# Replacements in an antibody Fv against a Tctex-type dynein light chain

A lysine projects from a helix of the Tctex-type dynein light chain of Dictyostelium discoideum, a positive charge in a site otherwise rich in glutamates. The site also takes in a strand and neighbouring loops, and the binder is an antibody Fv. All structures and binding outcomes here are computed predictions, with no affinity measurement behind them.

Target: MSTEIDQPFVVEEILTIIKEAVEISLQNTVYQHKQVPQWTQSIIDHSLKKISELNNKSYKYIVNCLIFQKTGAGFHTASSCLWDSANDGSCSYRWENKSMHCIISVFGCKI

Starting design: VH: QVQLVQSGAEVKKPGASVKVSCKASGYTFTRYIIHWVRQAPGQGLEWMGYIIPSRGTTKYNEKFKGKATMTSDTSASTAYMELSSLRSDDTAVYYCARISSTSLGFAYWGQGTTVTVSS VL: DIVMTQSPSTLSASVGDRVTITCKASQSIYQSLAWYQQKPGKAPKLLISDASNLQSGVPSRFSGSGSGTEFTLTISSLQPDDFATYFCQQDYSTPYTFGQGTKLEIK

A model of the two together, with the target as the first chain:
Amino acid sequence: MSTEIDQPFVVEEILTIIKEAVEISLQNTVYQHKQVPQWTQSIIDHSLKKISELNNKSYKYIVNCLIFQKTGAGFHTASSCLWDSANDGSCSYRWENKSMHCIISVFGCKI
Amino acid sequence: QVQLVQSGAEVKKPGASVKVSCKASGYTFTRYIIHWVRQAPGQGLEWMGYIIPSRGTTKYNEKFKGKATMTSDTSASTAYMELSSLRSDDTAVYYCARISSTSLGFAYWGQGTTVTVSS
Amino acid sequence: DIVMTQSPSTLSASVGDRVTITCKASQSIYQSLAWYQQKPGKAPKLLISDASNLQSGVPSRFSGSGSGTEFTLTISSLQPDDFATYFCQQDYSTPYTFGQGTKLEIK
């Protein structure tokens, strides 16, 4: 039976989730190249689990996570979406400590 | 451009009520929570609570529970805050605010609505 | 409730000075701190989010640092436009709370 929940993408709910995901995985860490794959996977898994608990079957989500070392080199990332601006949404969270940056982006598309 | 435009100044007597509006434009209204913040004359800022327009769900700072009622009309892209049983210490500027898509800081503010309660 | 304490309450400085405003939280808020500038009769303006993230359109002379319980806002070379009141705010948990404000005045 249909259990559709009319619950639009609410940015603050997603931001709270991804912010928590980063802080749990990266608090008190120093950049370690061998650990980055595990950290990115943990952040993505936590984020997707918490987003699924919103039980919004009207949406598909993409979570992208970047972790990179502070080396003094410049870094730039950008995204653009060709989508339905009334229903689709995104947010991202930028985190850092003394040794690294982390950027998590979530895109929600209504189906 | 994101804009939050609030209703005009109000002068009220003690015991009355007031309803402040916050009309949103330049974004999808149901995608963001609307927060309310007050500032008494010469004082700092106090977070009062929020409404989630898509669901009508509210959360209140306990200090304002029973004083403030937050609602929204999604068809008009407008949030409202009603203050009841007004007292002189309810005199303040009341702001609506919204976060950005990248932080929980309030990136967008209405211009403020001055509510004056005098006997 | 998380209490946010700013210091100093008032700061007198001259154009060109480097100034620092401090904000302390009554418990760890990690990096969940925003800084606002407010001029008389105007709404607050977000300067910095997440302790150190400079907002678009905010001059690079503004910077923020800190985590846990202690945070600073620094203006590296004061300009005339910078004389205002500054507030910190935690957005870690509800009720969200603001510092009492720091008024930055011309010396």

Numbering is sequential along each chain rather than by an antibody scheme, and "heavy" and "light" always denote the binder. Initially, light S32, D50 and D91 surround the lysine, target K19. The heavy chain covers the target from Q7 to L15 and pairs with the backbone of target S92. Each step starts from the working design, the best so far, and is compared with it.

## Heavy R31N + S101N

Predicted affinity increases with heavy R31N + S101N, and this becomes the working design. In CDR-H1, asparagine gives up arginine's hydrogen bonds to the backbone of target S85, A86 and D88, but bonds to that of F9 and stays paired with V11. In CDR-H3, heavy N101 adds a hydrogen bond to the target S90 backbone. Short amides plausibly suit these exposed peptide groups, though neither replacement can be credited alone.

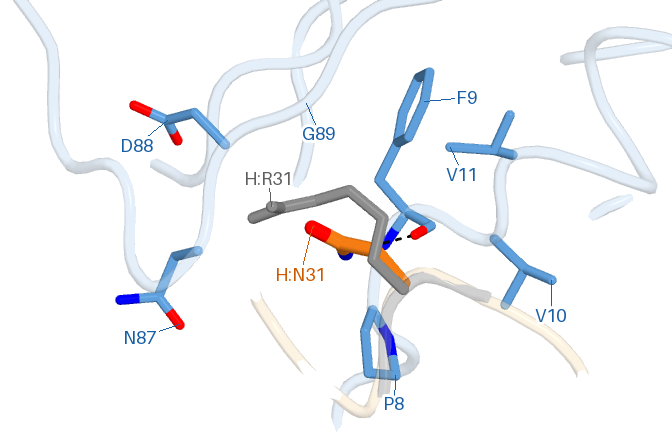
Heavy R31N near target F9, V11 and D88, with the old side chain gray, the new one orange and target residues blue. Only one of the repeated predictions is pictured each time, with dashes for its possible hydrogen bonds; the description keeps to bonds found in a majority of the models.

## Heavy T30Y + light Q31Y + S32Y

Heavy T30Y + light Q31Y + S32Y is predicted to diminish binding greatly and is discarded. Heavy Y30 rests against target P8, as threonine does, while light Y31 only grazes the target. Light Y32 exchanges a hydrogen bond to target K19 for packing, which may deprive the ammonium group of a polar partner.

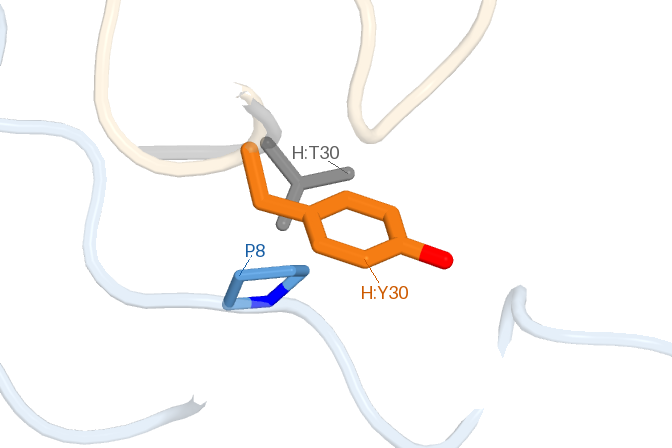
Heavy T30Y beside target P8.

## Heavy N101A + light N53Y

Computed binding holds about level with heavy N101A + light N53Y, so the working design stands. Alanine loses the contacts with target S90 and C91 but retains backbone pairing with S92. The CDR-L2 tyrosine lies along target R94 to E96, bonding to the backbone of W95 and E96 instead of R94. Loss and gain may cancel, or both may be small.

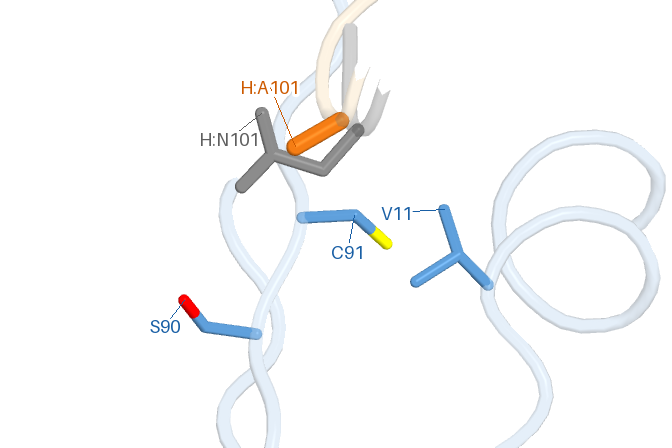
Heavy N101A near target V11, S90 and C91.

## Heavy A107L + light Y30S + Y92R

Predicted binding is slightly stronger with heavy A107L + light Y30S + Y92R, and all are carried forward. Light R92 forms a salt bridge with target E23 from a CDR-L3 position previously out of steady contact. Light S30 hydrogen-bonds to the same glutamate, whereas its tyrosine predecessor only brushes target Q27. Heavy 107 makes no lasting contact either way, so engagement of E23 is the likeliest explanation.

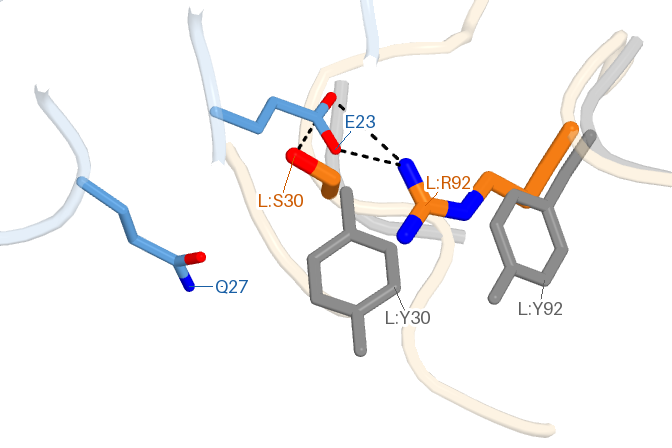
Light Y30S + Y92R with target E23 and Q27.

## Heavy N101S + light R92Y

With heavy N101S + light R92Y, predicted affinity decreases, and neither reversion is kept. Serine remains paired with target S92 but no longer rests on C91. Tyrosine removes the salt bridge to target E23, and light S30 also loses its bond to that glutamate. Leaving the carboxylate without these partners probably contributes.

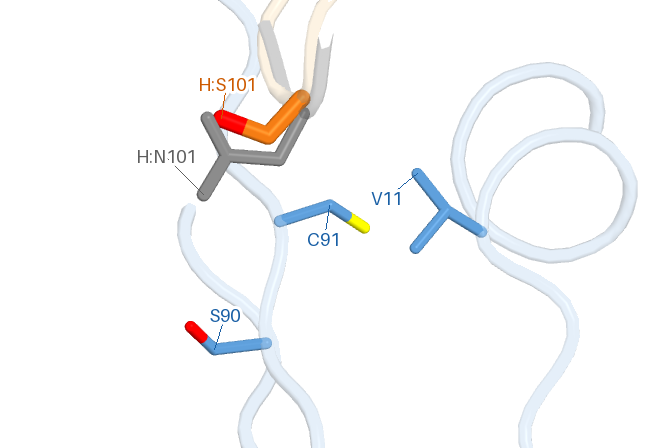
Heavy N101S beside target V11, S90 and C91.

## Heavy N101T + G105A + light R92Y

Computed binding goes down slightly with heavy N101T + G105A + light R92Y, which is set aside. Threonine preserves the contacts with target C91 and S92, and heavy A105, like glycine, has no stable target partner. The broken salt bridge to target E23 is again a plausible cost.

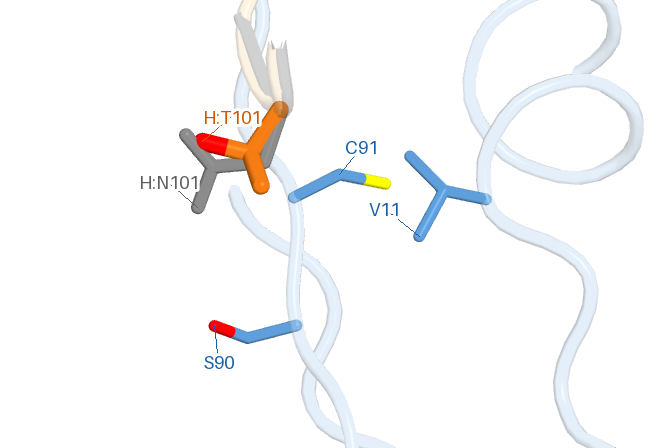
Heavy N101T near target V11, S90 and C91.

## Heavy R55D + I99H

Predicted binding is much weaker with heavy R55D + I99H, and the working design is unchanged. Histidine keeps the packing against target E12, adds a hydrogen bond to it and reaches V11. Aspartate in CDR-H2, however, loses arginine's hydrogen bond to target Q7 and salt bridge with E13. Reversing the charge beside an acidic patch may outweigh anything histidine offers.

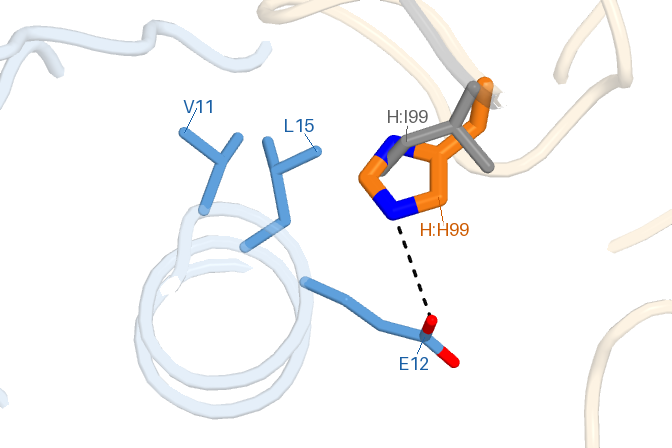
Heavy I99H among target V11, E12 and L15.

## Heavy R55I + light S32E + D50M

Heavy R55I + light S32E + D50M is predicted to diminish binding sharply and is dropped. Isoleucine still touches target Q7 but cannot pair with E13, and methionine abolishes the light D50 salt bridge to target K19. Light E32 forms its own bridge to that lysine, yet sits near the like charge of target E23. Lost ion pairs and new repulsion could both contribute.

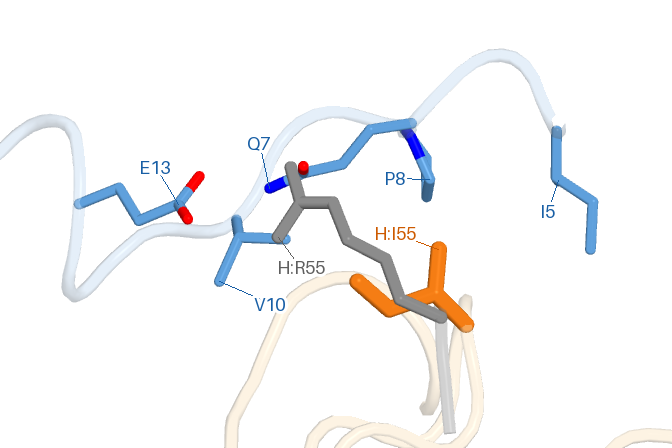
Heavy R55I near target Q7, P8 and E13.

## Light Q31R + S52R

Light Q31R + S52R leaves predicted affinity essentially unchanged and is not adopted. Light R31 turns glancing contacts into packing against target W95 and a hydrogen bond to the E96 backbone. Light R52, like serine, only skims target E96. Neither arginine forms a salt bridge, which may be why the added charge brings no evident benefit.

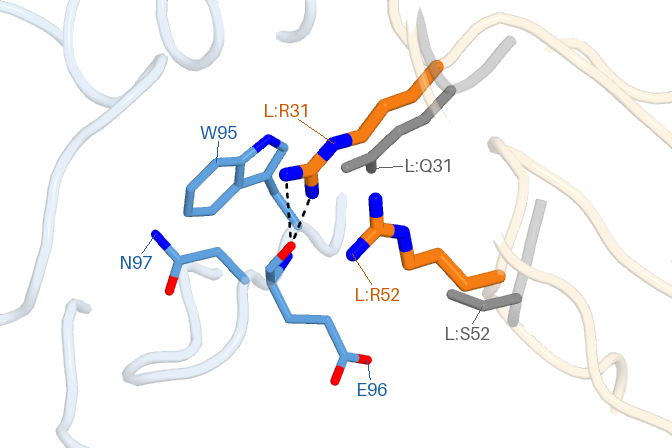
Light Q31R + S52R with target W95, E96 and N97.

## Heavy R55N + light D50Q

Computed binding goes down with heavy R55N + light D50Q, so both charged residues stay. The amides still make hydrogen bonds, heavy N55 to target Q7 and light Q50 to target Y93, but the salt bridges to target E13 and K19 disappear. Polarity alone seems an inadequate substitute for charge at one or both positions.

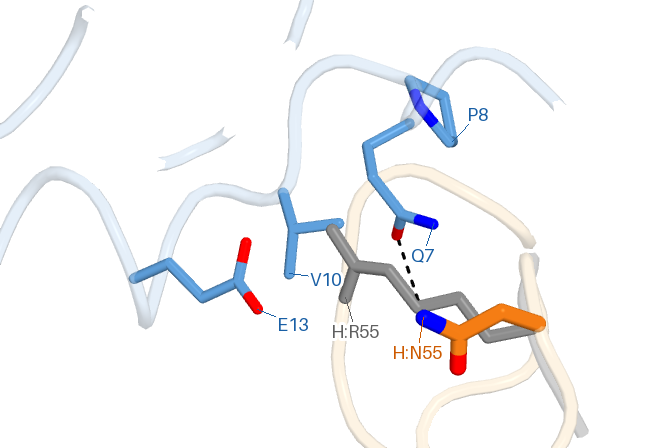
Heavy R55N beside target Q7, P8, V10 and E13.

## Heavy P53T + G105A

Heavy P53T + G105A is predicted to boost binding slightly and enters the working design. Neither position touches the target consistently, before or after, so contacts do not explain the gain. Replacing proline and glycine alters backbone freedom, and an effect on the shapes of CDR-H2 and CDR-H3 is possible.

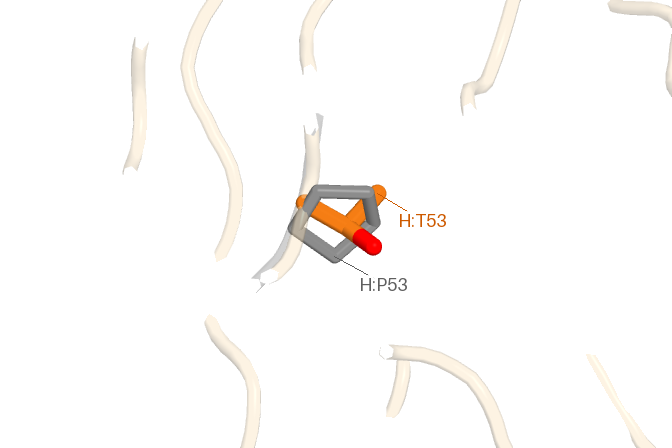
Heavy P53T, with no target residue near enough to draw.

## Heavy S54T + N101Y + light R92Y

Predicted affinity decreases with heavy S54T + N101Y + light R92Y, and none is retained. Threonine lies against target P8 just as serine does. Heavy Y101 keeps the contacts with target C91 and S92 but loses the hydrogen bond to S90. Light Y92 again forfeits the salt bridge to target E23, a likely part of the decline.

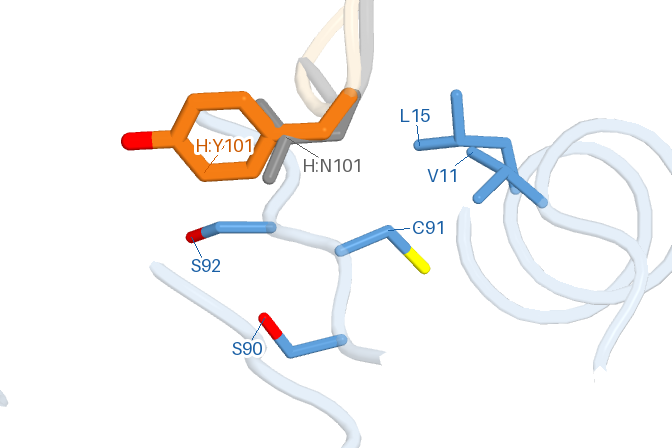
Heavy N101Y near target S90, C91 and S92.

## Heavy H35K + L104H

Predicted binding is about the same with heavy H35K + L104H, leaving the working design in place. Lysine converts a hydrogen bond with target E12 into a salt bridge. Histidine stays against target E12 and L15, leaves K19 and hydrogen-bonds to T16. The cost of stripping water from these polar groups may offset their new interactions.

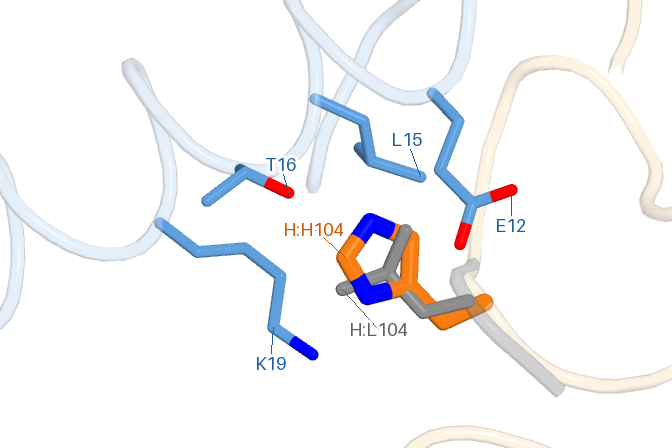
Heavy L104H along target E12, L15, T16 and K19.

## Heavy N31R + N101S + light I29V

Computed binding scarcely moves with heavy N31R + N101S + light I29V, which is not carried forward. Arginine regains the backbone bonds to target S85, A86 and D88, serine loses the bond to target S90, and light 29 remains without steady contact. Because this undoes the first step without an evident penalty, the advantage of the asparagines appears to depend on context.

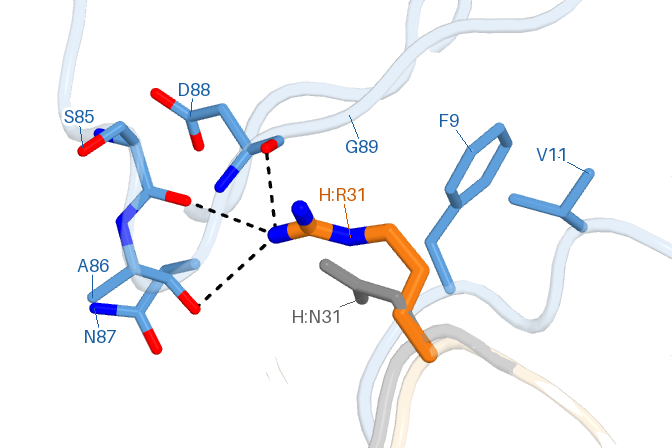
Heavy N31R with target F9, V11 and S85 to G89.

## Heavy L104Y + light S30R + Q31V

Predicted affinity decreases steeply with heavy L104Y + light S30R + Q31V, and the set is rejected. Tyrosine gains hydrogen bonds to target E12 and T16, arginine bridges to target E23, and valine loses the bond to the target E96 backbone. Meanwhile, light D50 and D91 both lose their salt bridges to target K19, which now lies near the positive light R92. Disruption around the lysine probably outweighs the new bonds.

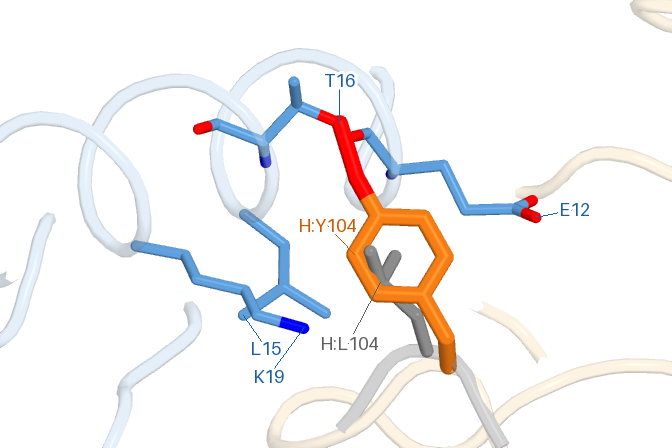
Heavy L104Y along target E12, L15, T16 and K19.

## Heavy N101S + light R92Y, with heavy T53 and A105 present

Applied to the updated working design, heavy N101S + light R92Y again makes predicted binding weaker and is discarded. The hydrogen bond to target S90 and the salt bridge to E23 are lost. Since heavy N101S also occurs in a neutral step, the arginine's removal is the more likely cause.

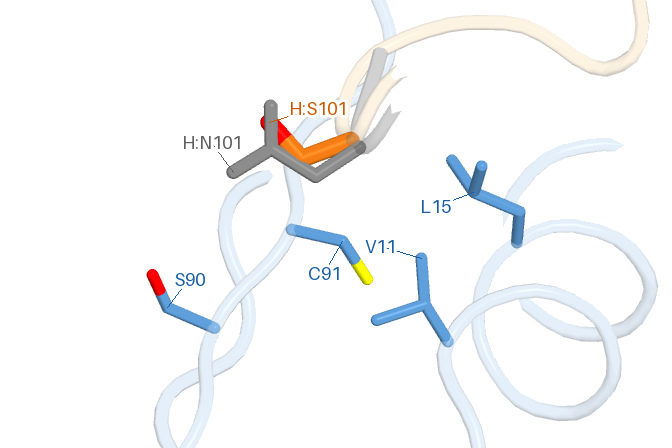
Heavy N101S near target V11, L15, S90 and C91.

## Heavy T28M + T30F + light Q31E

Heavy T28M + T30F + light Q31E is predicted to diminish binding, so the working design stands. Methionine trades a hydrogen bond to the target S85 backbone for packing on A86, while phenylalanine merely maintains contact with target P8. Glutamate loses the bond to the target E96 backbone, and light S32 releases target K19. The added hydrophobic bulk apparently fails to repay these polar losses.

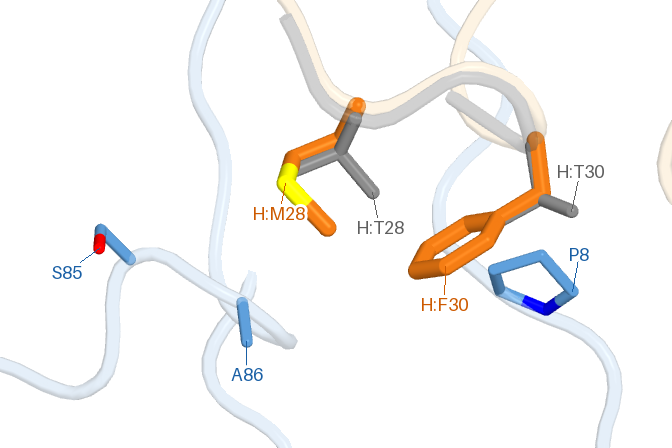
Heavy T28M + T30F with target P8, S85 and A86.

## Heavy T30Y + S103I

Computed binding goes down with heavy T30Y + S103I, and neither is kept. Tyrosine stays on target P8 and adds hydrogen bonds to N87 and the A86 backbone, while heavy 103 still only grazes target L15. Elsewhere, bonds to the backbone of target S85 and E96 vanish as others form. These mixed changes offer no clear explanation.

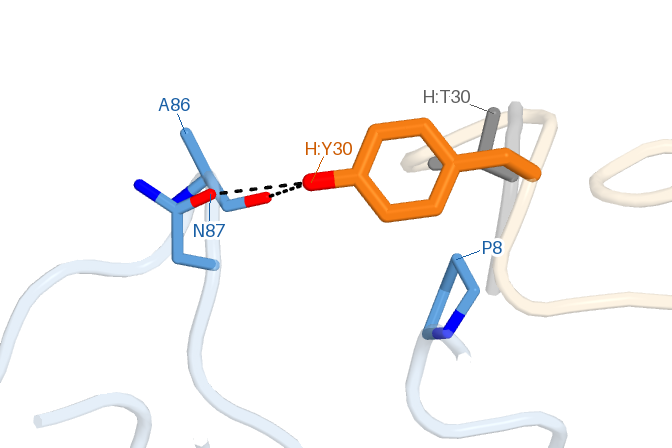
Heavy T30Y beside target P8, A86 and N87.

## Heavy N101I + S103F

Predicted binding is far weaker with heavy N101I + S103F, which is also discarded. Isoleucine lies against target S90 and C91 but loses both the S90 hydrogen bond and the backbone pairing with S92. Every other residue tried at heavy 101 preserves that pairing, making its loss a plausible cause. Phenylalanine hardly reaches target L15, though it could share in displacing the loop.

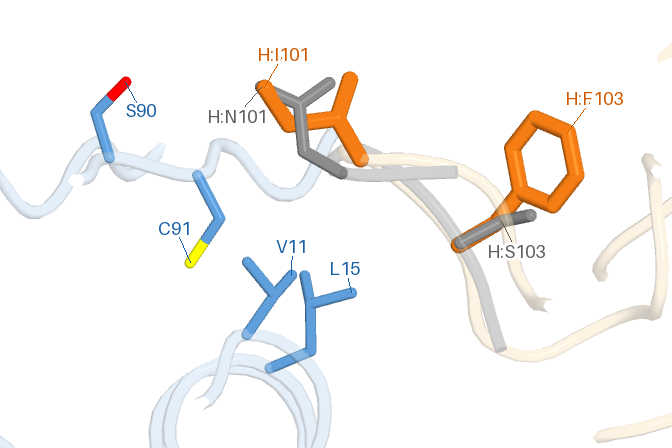
Heavy N101I + S103F near target V11, L15, S90 and C91.

## The resulting design

The best design overall carries heavy R31N + P53T + S101N + G105A + A107L and light Y30S + Y92R. Its predicted binding is much stronger than that of the starting design, and its interface is modelled with confidence.

Final design: VH: QVQLVQSGAEVKKPGASVKVSCKASGYTFTNYIIHWVRQAPGQGLEWMGYIITSRGTTKYNEKFKGKATMTSDTSASTAYMELSSLRSDDTAVYYCARISNTSLAFLYWGQGTTVTVSS VL: DIVMTQSPSTLSASVGDRVTITCKASQSISQSLAWYQQKPGKAPKLLISDASNLQSGVPSRFSGSGSGTEFTLTISSLQPDDFATYFCQQDRSTPYTFGQGTKLEIK

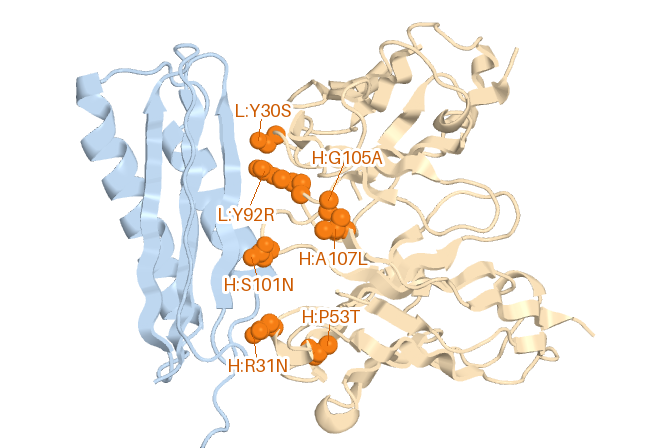
The final complex, with the target pale blue, the binder pale orange and side chains that differ from the start as orange spheres.

## What the target wants from a binder

The predictions favor complementary charges along the helical face: aspartates at light 50 and 91 with a small hydroxyl at light 32 for target K19, arginine at heavy 55 for target E13, and arginine at light 92 with serine at light 30 for target E23. Replacements always come in groups, so these preferences are inferred, with the most repeated support for the two arginines.

The heavy chain also grips exposed backbone, pairing heavy 31 with target V11 and heavy 101 with target S92. Asparagine suits both positions, although alternatives can be tolerated when the pairing survives. Around target E12, heavy H35 supplies a hydrogen bond and heavy I99 and L104 provide aliphatic packing; more polar combinations bring no predicted gain.

Designs fare worse in the predictions when they remove the charged partners, disturb the surroundings of target K19, or include aromatics at heavy 30 or large hydrophobic residues at heavy 103. Preserving the salt bridges and backbone pairing is favored over adding contacts at their expense.